# Editing a minibinder against a Trm112 family protein

The binder covered a surface made mostly of loops and short helical stretches on a Trm112 family protein from a Nitrososphaeria archaeon. Leucines, isoleucines and prolines formed nonpolar patches there, with acidic and basic side chains around them. All structures and changes in binding described here were computed, not measured.

Target sequence: MRYRLMDILLCPVCRNYPLELHVFEEHEAKPAEEPKETCEVYCSYKNIKPSDVERKSLLESCRSCLNVKIKWGMIVCRKCGRWFPISDEIPVMLPDELRKAKDDKDFLKMFEKKAPAEVVSGGKPTHL

Starting binder, 93 residues: QKRLLVLLLLPRFRPSPDDPHFIALLELLDRFALTSKDREERREIWDEIEDLLLESRPPAPKEVDWESKNGSVYVRIAADDDGRVVVVVVIVV

Backbone model:
């Protein structure tokens, strides 16, 4: 998963935007193209609003952003308290009725030391 | 068991049913849904989907509330309560 995908993802349950990103493991990846623009609302790579920095400076960091892909991580909605796994580079953003509690608990156990403690102990739909 | 991937996309990607980029996206999503348990193949198809989602900025469709189905893929463009255009992509596996 690219960091930039966060600029176009909403919570599938409450439609909150932007979502919060937590990266557990990333790897180097060649960019498809040179970055022509920054993220619109939130830069999840620098954890900054594009409006708070000079566009030219932020655009330089986008080159570094496009050299990595997220392999493992978590997407958190702070409006409803739901979390979604990034599993083997793929974000799995399912509504509650399609979540499997066993798989979710296994994911949380695997990343318990890296994931936000409040999500591990009290996140939705499943926590430890 | 069937797996559903639900992606909610903001206005930066606004597909049109006649747009070749949208047709290519539907074909990639259908391949992703039908891909075997080969993790490497699924990841490669996901990379193509992600690149297309981030590359393409097709014109916003004239109609907000429409839907399309192609194989195992369902796409809807709708407005939320705040008037934001939302793209819902559902893959039935």
């Amino acid at each position: 998963m690219r960091y930039r995908l966060m600029d176009i993802l909403l919570c599938p349950v409450c439609r909150n935007y932007p979502l919060e990103l937590h990266v557990f493991e990333e790897h180097e990846a060649k960019p498809a193209e040179e970055p022509k623009e920054t993220c619109e609302v939130y830069c999840s790579y620098k954890n900054i609003k594009p409006s708070d920095v000079e566009r030219k400076s932020l655009l330089e960091s986008c080159r570094s952003c496009l050299n990595v892909k997220i392999k493992w991580g978590m997407i958190v909605c702070r409006k409803c308290g739901r979390w979604f796994p990034i599993s083997d580079e793929i974000p799995v953003m399912l509504p509650d009725e399609l979540r499997k509690a066993k798989d979710d608990k296994d994911f949380l156990k695997m990343f318990e030391k890296k994931a936000p403690a409040e999500v591990v102990s009290g996140g939705k739909p499943t926590h430890l | 068991q069937k797996r559903l991937l639900v992606l909610l996309l903001l206005p930066r990607f606004r597909p049109s049913p006649d747009d070749p980029h949208f047709i290519a996206l539907l074909e990639l999503l259908d391949r992703f849904a039908l891909t075997s348990k080969d993790r490497e193949e699924r990841r490669e198809i996901w990379d193509e989907i992600e690149d297309l989602l981030l590359e393409s900025r097709p014109p916003a469709p004239k109609e907000v509330d429409w839907e399309s189905k192609n194989g195992s893929v369902y796409v809807r463009i709708a407005a939320d309560d705040d008037g934001r255009v939302v793209v819902v992509v559902v893959i039935v596996v």

The binder met this surface mainly through its first strand, the neighboring loops and its second helix. Each mutant was built on the running best and compared with it.

## L4P+L10R

Both edits fell in binder loops. Leu4 had rested on target Leu98, while Leu10 had only grazed target Ile8. The mutant outperformed the starting design in silico and became the running best.

The pose shifted, and Pro4 touched target Leu94 as well as Leu98. Arg10 formed salt bridges with target Asp7 and Glu40, a hydrogen bond to Tyr17 and a backbone pairing with Ile8. A long cation plausibly suited this acidic spot, but either edit could have driven the gain.

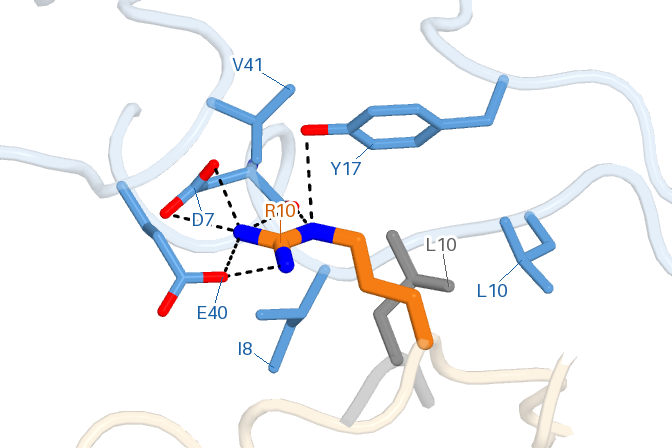
L10R with target Asp7, Ile8, Tyr17 and Glu40, showing the old side chain in gray, the new one in orange and target residues in blue. The close-ups each come from a single predicted structure, whose polar contacts are dashed; the text follows the consensus of the predictions, so the two can differ.

## P4D+D80E

Binder Pro4 had lain against target Leu94 and Leu98, and Asp80, in the third strand, against target Arg15. In silico, the mutant matched the running best and was not kept.

Glu80 made a salt bridge with target Arg15, whereas Asp4 barely reached Leu94. The new ion pair may have offset the lost nonpolar contact.

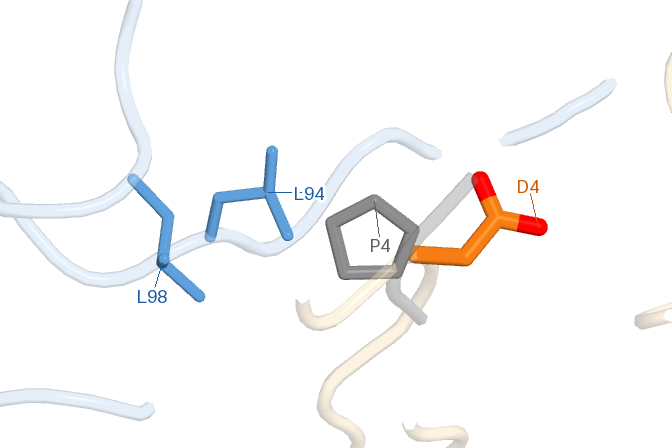
P4D beside target Leu94 and Leu98.

## R43Y+E50D

In the binder's second helix, Arg43 had formed a salt bridge with target Asp88 and touched Glu89. Glu50 had contacted target Met1 and Arg2, hydrogen-bonding to the latter's backbone. This pair underperformed severely in silico.

The complex could not be modelled reliably. Tyrosine removed a complementary charge, and aspartate may have been too short to reach the target backbone.

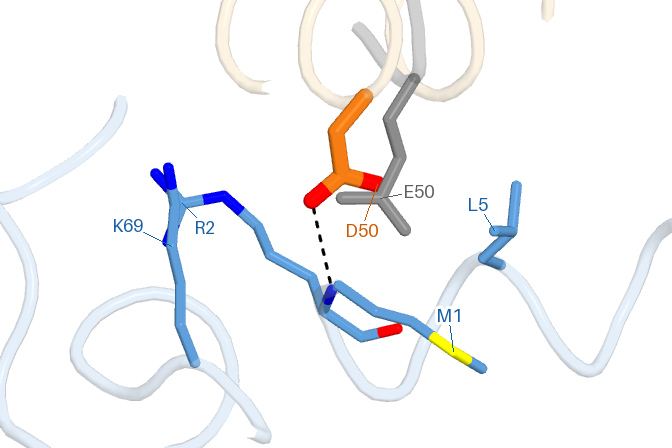
E50D near target Met1, Arg2, Leu5 and Lys69.

## E50D+D80E

Here binder Glu50, which held the backbone of target Arg2, was shortened, and Asp80, next to target Arg15, was lengthened. The mutant underperformed in silico by a wide margin.

Again no dependable pose emerged. Because D80E had been tolerated alongside P4D, suspicion fell on E50D, although it was never tested alone. Keeping a charge need not preserve a contact that depends on reach.

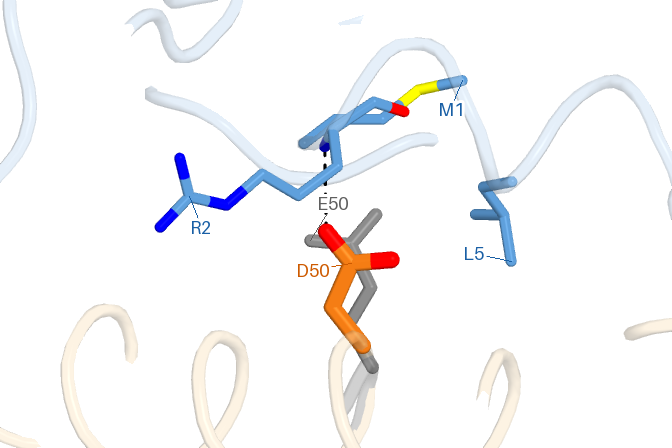
E50D with target Met1, Arg2 and Leu5.

## L8M+R10V

Binder Leu8, in the first strand, had paired its backbone with target Leu10 and touched Pro12 and Arg15. Arg10 had bridged target Asp7 and Glu40. The mutant came out level in silico, so the running best stayed.

Met8 kept leucine's contacts. Val10 lost both salt bridges but retained the backbone pairing with target Ile8 and touched Leu10 and Tyr17. Unless methionine compensated, arginine's charge mattered less than its many contacts suggested.

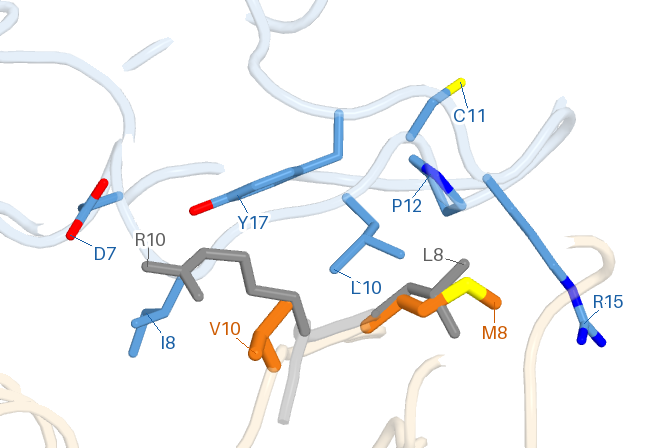
R10V and L8M among target Asp7, Ile8, Leu10, Pro12, Arg15 and Tyr17.

## L8K+L54F

Binder Leu8 had sat against target Leu10, Pro12 and Arg15, and Leu54, in the second helix, against target Arg2, Arg4, Leu5 and Ile8. Together the edits underperformed in silico.

Lys8 gained a hydrogen bond to the backbone of target Pro12 but left Arg15, perhaps repelled by its like charge. Phe54 lost target Arg2, and binder Trp46 lost target Leu5. Either the added charge or the bulkier ring could have been responsible.

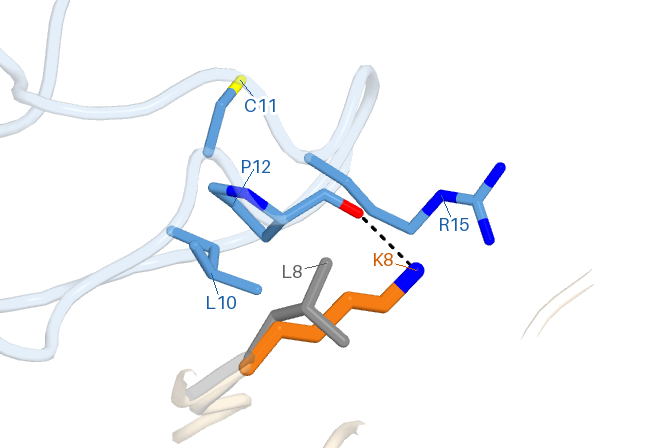
L8K near target Leu10, Pro12 and Arg15.

## R10W+E50Q

Binder Arg10 had engaged target Asp7, Tyr17 and Glu40, while Glu50 had touched target Met1 and Arg2. In silico, this mutant underperformed the running best.

Trp10 kept the backbone pairing but had no salt bridges. Gln50 still hydrogen-bonded to target Arg2 but lost Met1. Since valine had been tolerated at position 10 alongside L8M, tryptophan's bulk or the neutralized Glu50 seemed likelier causes than the missing cation.

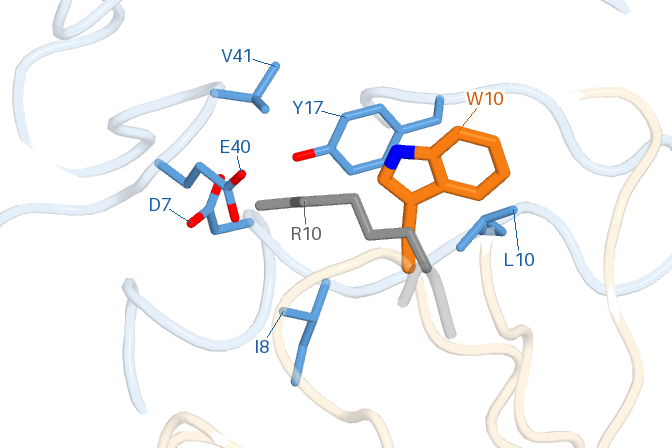
R10W with target Asp7, Ile8, Tyr17 and Glu40.

## L9I

Leu9, in the binder's first strand, had packed against target Ile8 and Leu9. Its isomer underperformed in silico.

Ile9 touched only target Ile8, and binder Arg12 lost its salt bridge to target Glu37. Branching closer to the backbone probably fitted this patch less well and disturbed the adjacent loop.

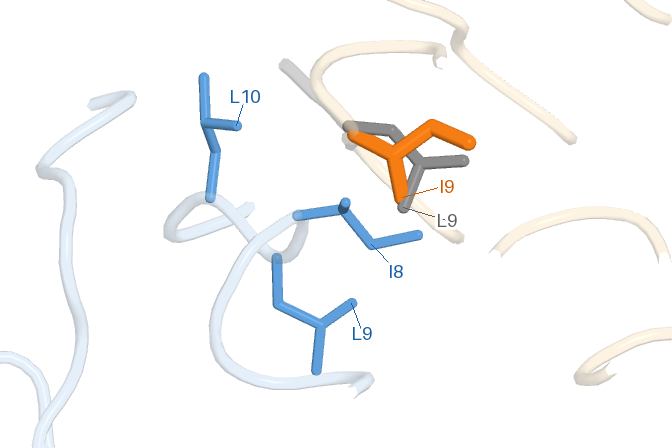
L9I facing target Ile8, Leu9 and Leu10.

## R12Q

Binder Arg12, in a loop, had formed salt bridges with target Asp7 and Glu37 and touched Ile8, while lying near the like charge of target Arg4. The glutamine mutant underperformed in silico.

Gln12 kept only the Ile8 contact, and binder Ser56 lost its hydrogen bond to target Glu37. Attraction to the two acids apparently outweighed any repulsion from Arg4.

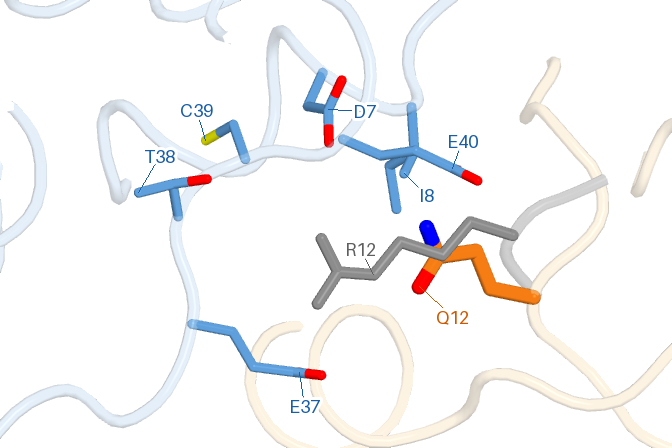
R12Q near target Asp7, Ile8 and Glu37.

## L8V

Binder Leu8 had contacted target Leu10, Pro12 and Arg15 from the first strand. With valine there, the mutant outperformed the running best in silico and replaced it.

Val8 kept the same partners and the backbone pairing, so the contacts did not explain the gain. Valine's preference for strands may have helped, though similar branching had not helped at position 9.

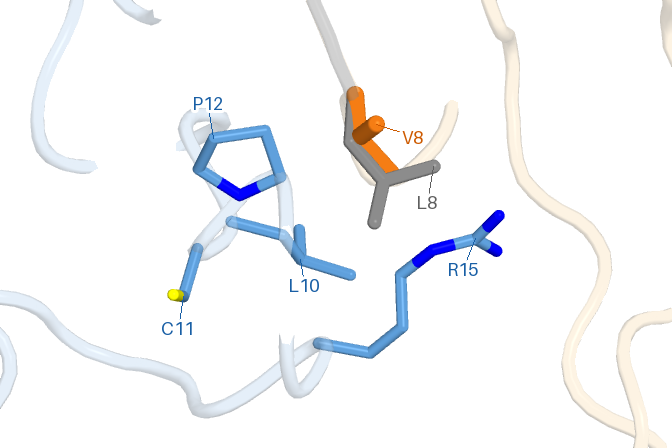
L8V against target Leu10, Pro12 and Arg15.

## L7I+R39Y

Binder Leu7, in the first strand, had brushed target Leu9 and Met93. Arg39, in the second helix, had only skimmed target Asp88. The combination underperformed in silico.

Tyr39 contacted target Asp88 and Ile90 and hydrogen-bonded to the backbone of Ser87. However, Ile7 lost target Met93, and binder Trp46 lost its hydrogen bond to the backbone of target Glu89. The new contacts may have come at the expense of established ones.

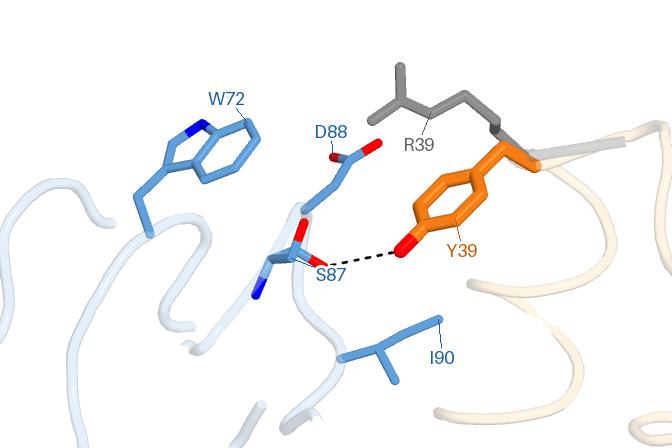
R39Y beside target Ser87, Asp88 and Ile90.

## S56M+V88L

Binder Ser56, in a loop, had hydrogen-bonded to target Glu37, and Val88, in the fourth strand, had lightly touched target Arg15. The mutant heavily underperformed in silico.

Neither new residue held a steady target contact, and binder Arg84 lost a hydrogen bond to the backbone of target Arg15. These losses hardly explained so large a drop; the larger side chains may also have strained the binder's fold.

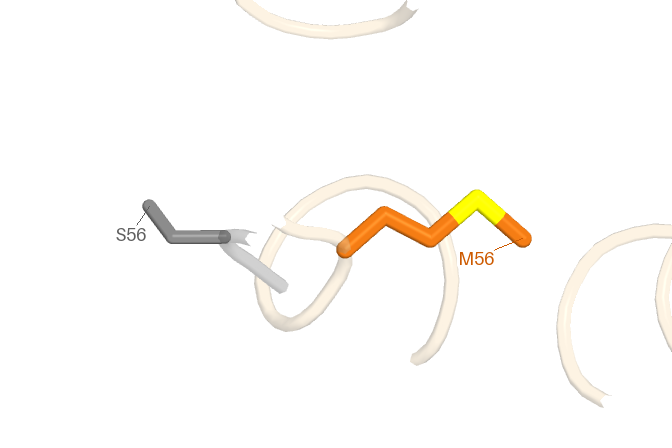
S56M, with the old binder laid onto the new pose and no target residue close enough to draw.

## F32Y+R39M

Phe32, in the binder's first helix, had leaned on target Ile90, and Arg39 had been in marginal contact with target Asp88. The mutant performed on par with the running best in silico and was set aside.

Tyr32 and Met39 reproduced those contacts. The aromatic ring likely sufficed for Ile90, and the charge at position 39 seemed dispensable.

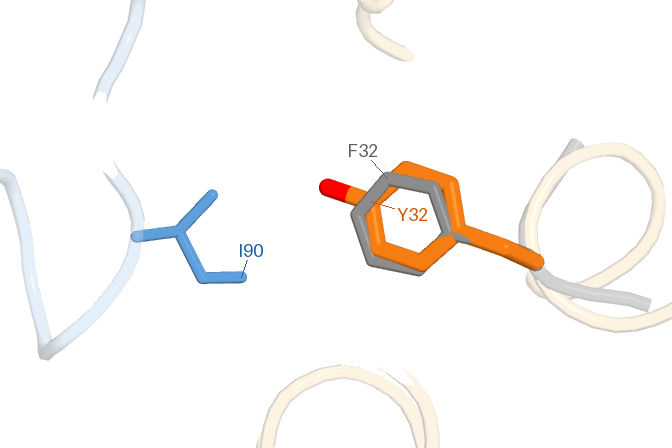
F32Y next to target Ile90.

## W46N+E50H

One helical turn apart, binder Trp46 had covered target Leu5, Ile90 and Pro91, and Glu50 had contacted target Met1, Arg2 and Leu5. Replacing both gave a mutant that drastically underperformed in silico.

No trustworthy pose was found. Small, polar asparagine probably could not cover the nonpolar patch, and histidine lacked glutamate's shape and charge. Their shares of the loss could not be separated.

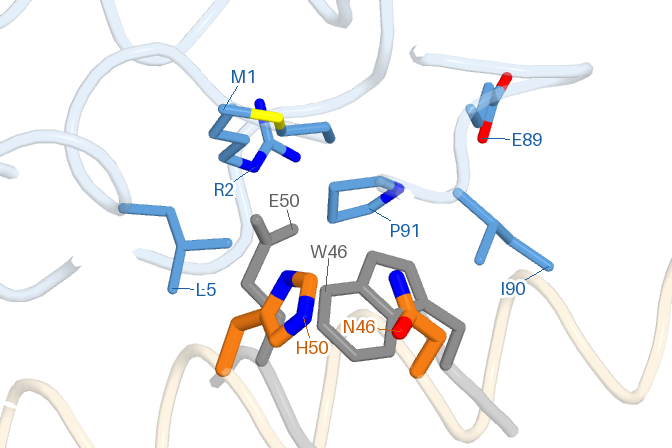
W46N and E50H with target Met1, Arg2, Leu5, Ile90 and Pro91.

## R14A+K62E

Binder Arg14 and Lys62 both lay in loops, without lasting target contacts. In silico, the mutant outperformed the running best, and both edits were carried forward.

The new residues also stayed clear of the target. Elsewhere, binder Leu5 gained contacts with target Val92 and Met93, and binder Val6 paired its backbone with Met93. The effect was presumably indirect, through loop conformation or a more negative overall charge.

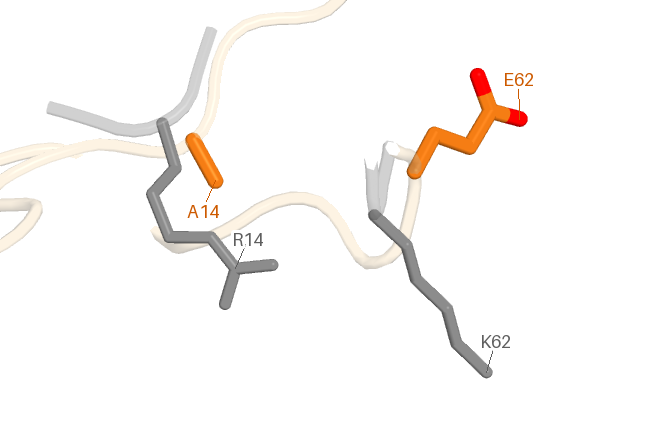
R14A and K62E, with no target residue near enough to be drawn.

## F13R+W46F

Binder Phe13, in a loop, had made no steady target contact, whereas Trp46 had spanned target Leu5, Ile90 and Pro91. This mutant underperformed sharply in silico.

Phe46 retained target Ile90 and Pro91 but not Leu5, and the first strand's recently gained contacts with target Val92 and Met93 disappeared. The smaller ring may have underfilled the patch. Arg13 stayed off the target, but could have unsettled the binder itself.

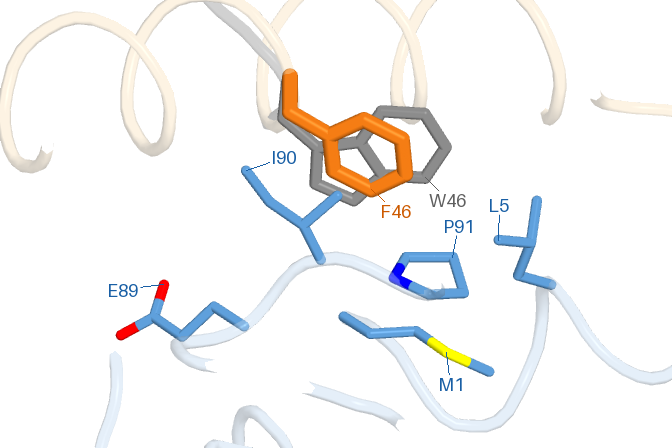
W46F with target Leu5, Ile90 and Pro91.

## P4T+L9I

Binder Pro4 had touched target Leu94 and Leu98, and binder Leu9 had touched target Ile8 and Leu9. The double mutant underperformed in silico.

Both new residues kept those partners, though binder Trp46 lost target Leu5. The contacts explained little, but the result agreed with the earlier decline for L9I alone.

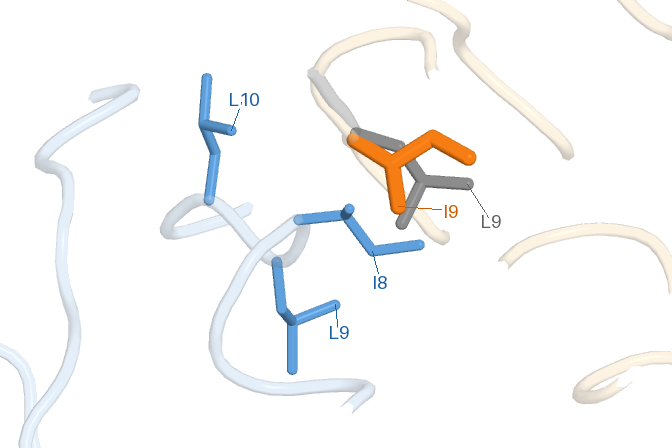
L9I alongside target Ile8, Leu9 and Leu10.

## R43E+L53E

In the second helix, binder Arg43 had paired with target Asp88 beside Glu89, and Leu53 had grazed target Ile8. With two glutamates there, the mutant greatly underperformed in silico.

Its placement on the target was uncertain. Glu43 would be expected to repel the two target acids, and Glu53 put a charge near a nonpolar residue. Either could have disrupted the interface.

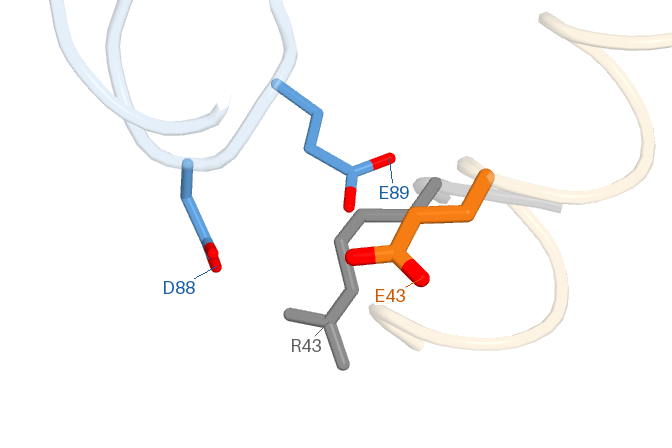
R43E near target Asp88 and Glu89.

## The resulting design

The overall best carried L4P+L8V+L10R+R14A+K62E. It far outperformed the starting design in silico, and its interface was predicted with confidence.

Final binder: QKRPLVLVLRPRFAPSPDDPHFIALLELLDRFALTSKDREERREIWDEIEDLLLESRPPAPEEVDWESKNGSVYVRIAADDDGRVVVVVVIVV

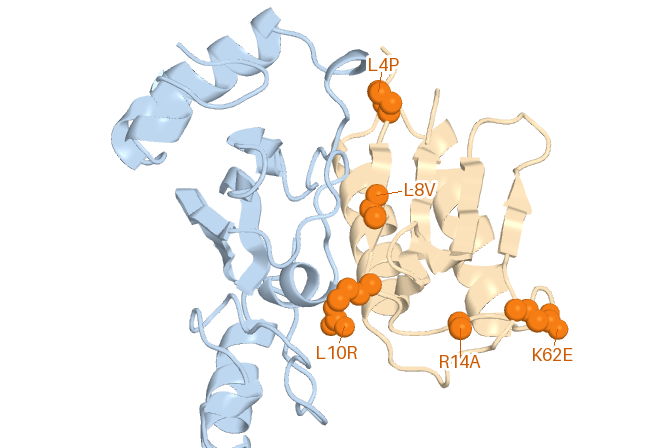
The whole final complex, with the target in pale blue, the binder in pale orange and side chains that differ from the start as orange spheres.

## What the predictions favor

The predictions favored a binder strand whose backbone paired with the target, through positions 6, 8 and 10 to target Met93, Leu10 and Ile8, respectively. Compact valine was preferred at binder position 8 and leucine over isoleucine at 9, both backed by single edits. Pro4 covered target Leu94 and Leu98, though its own contribution was never isolated.

On the second helix, the predictions favored large, aromatic Trp46 over target Leu5, Ile90 and Pro91, full-length Glu50 reaching the backbone of target Arg2, and positive Arg43 facing target Asp88. Every mutant that altered one of these underperformed in silico, though always with a second edit present. Binder Arg12 was favored between target Asp7 and Glu37, while the charge at position 10 appeared more negotiable.

The changes to avoid, on these predictions, were shrinking binder residues 46 or 50, removing the positive charge at 12 or 43, and possibly placing a cation beside target Arg15. Extra contacts alone did not ensure better predicted binding, and loop edits away from the interface could still shift it.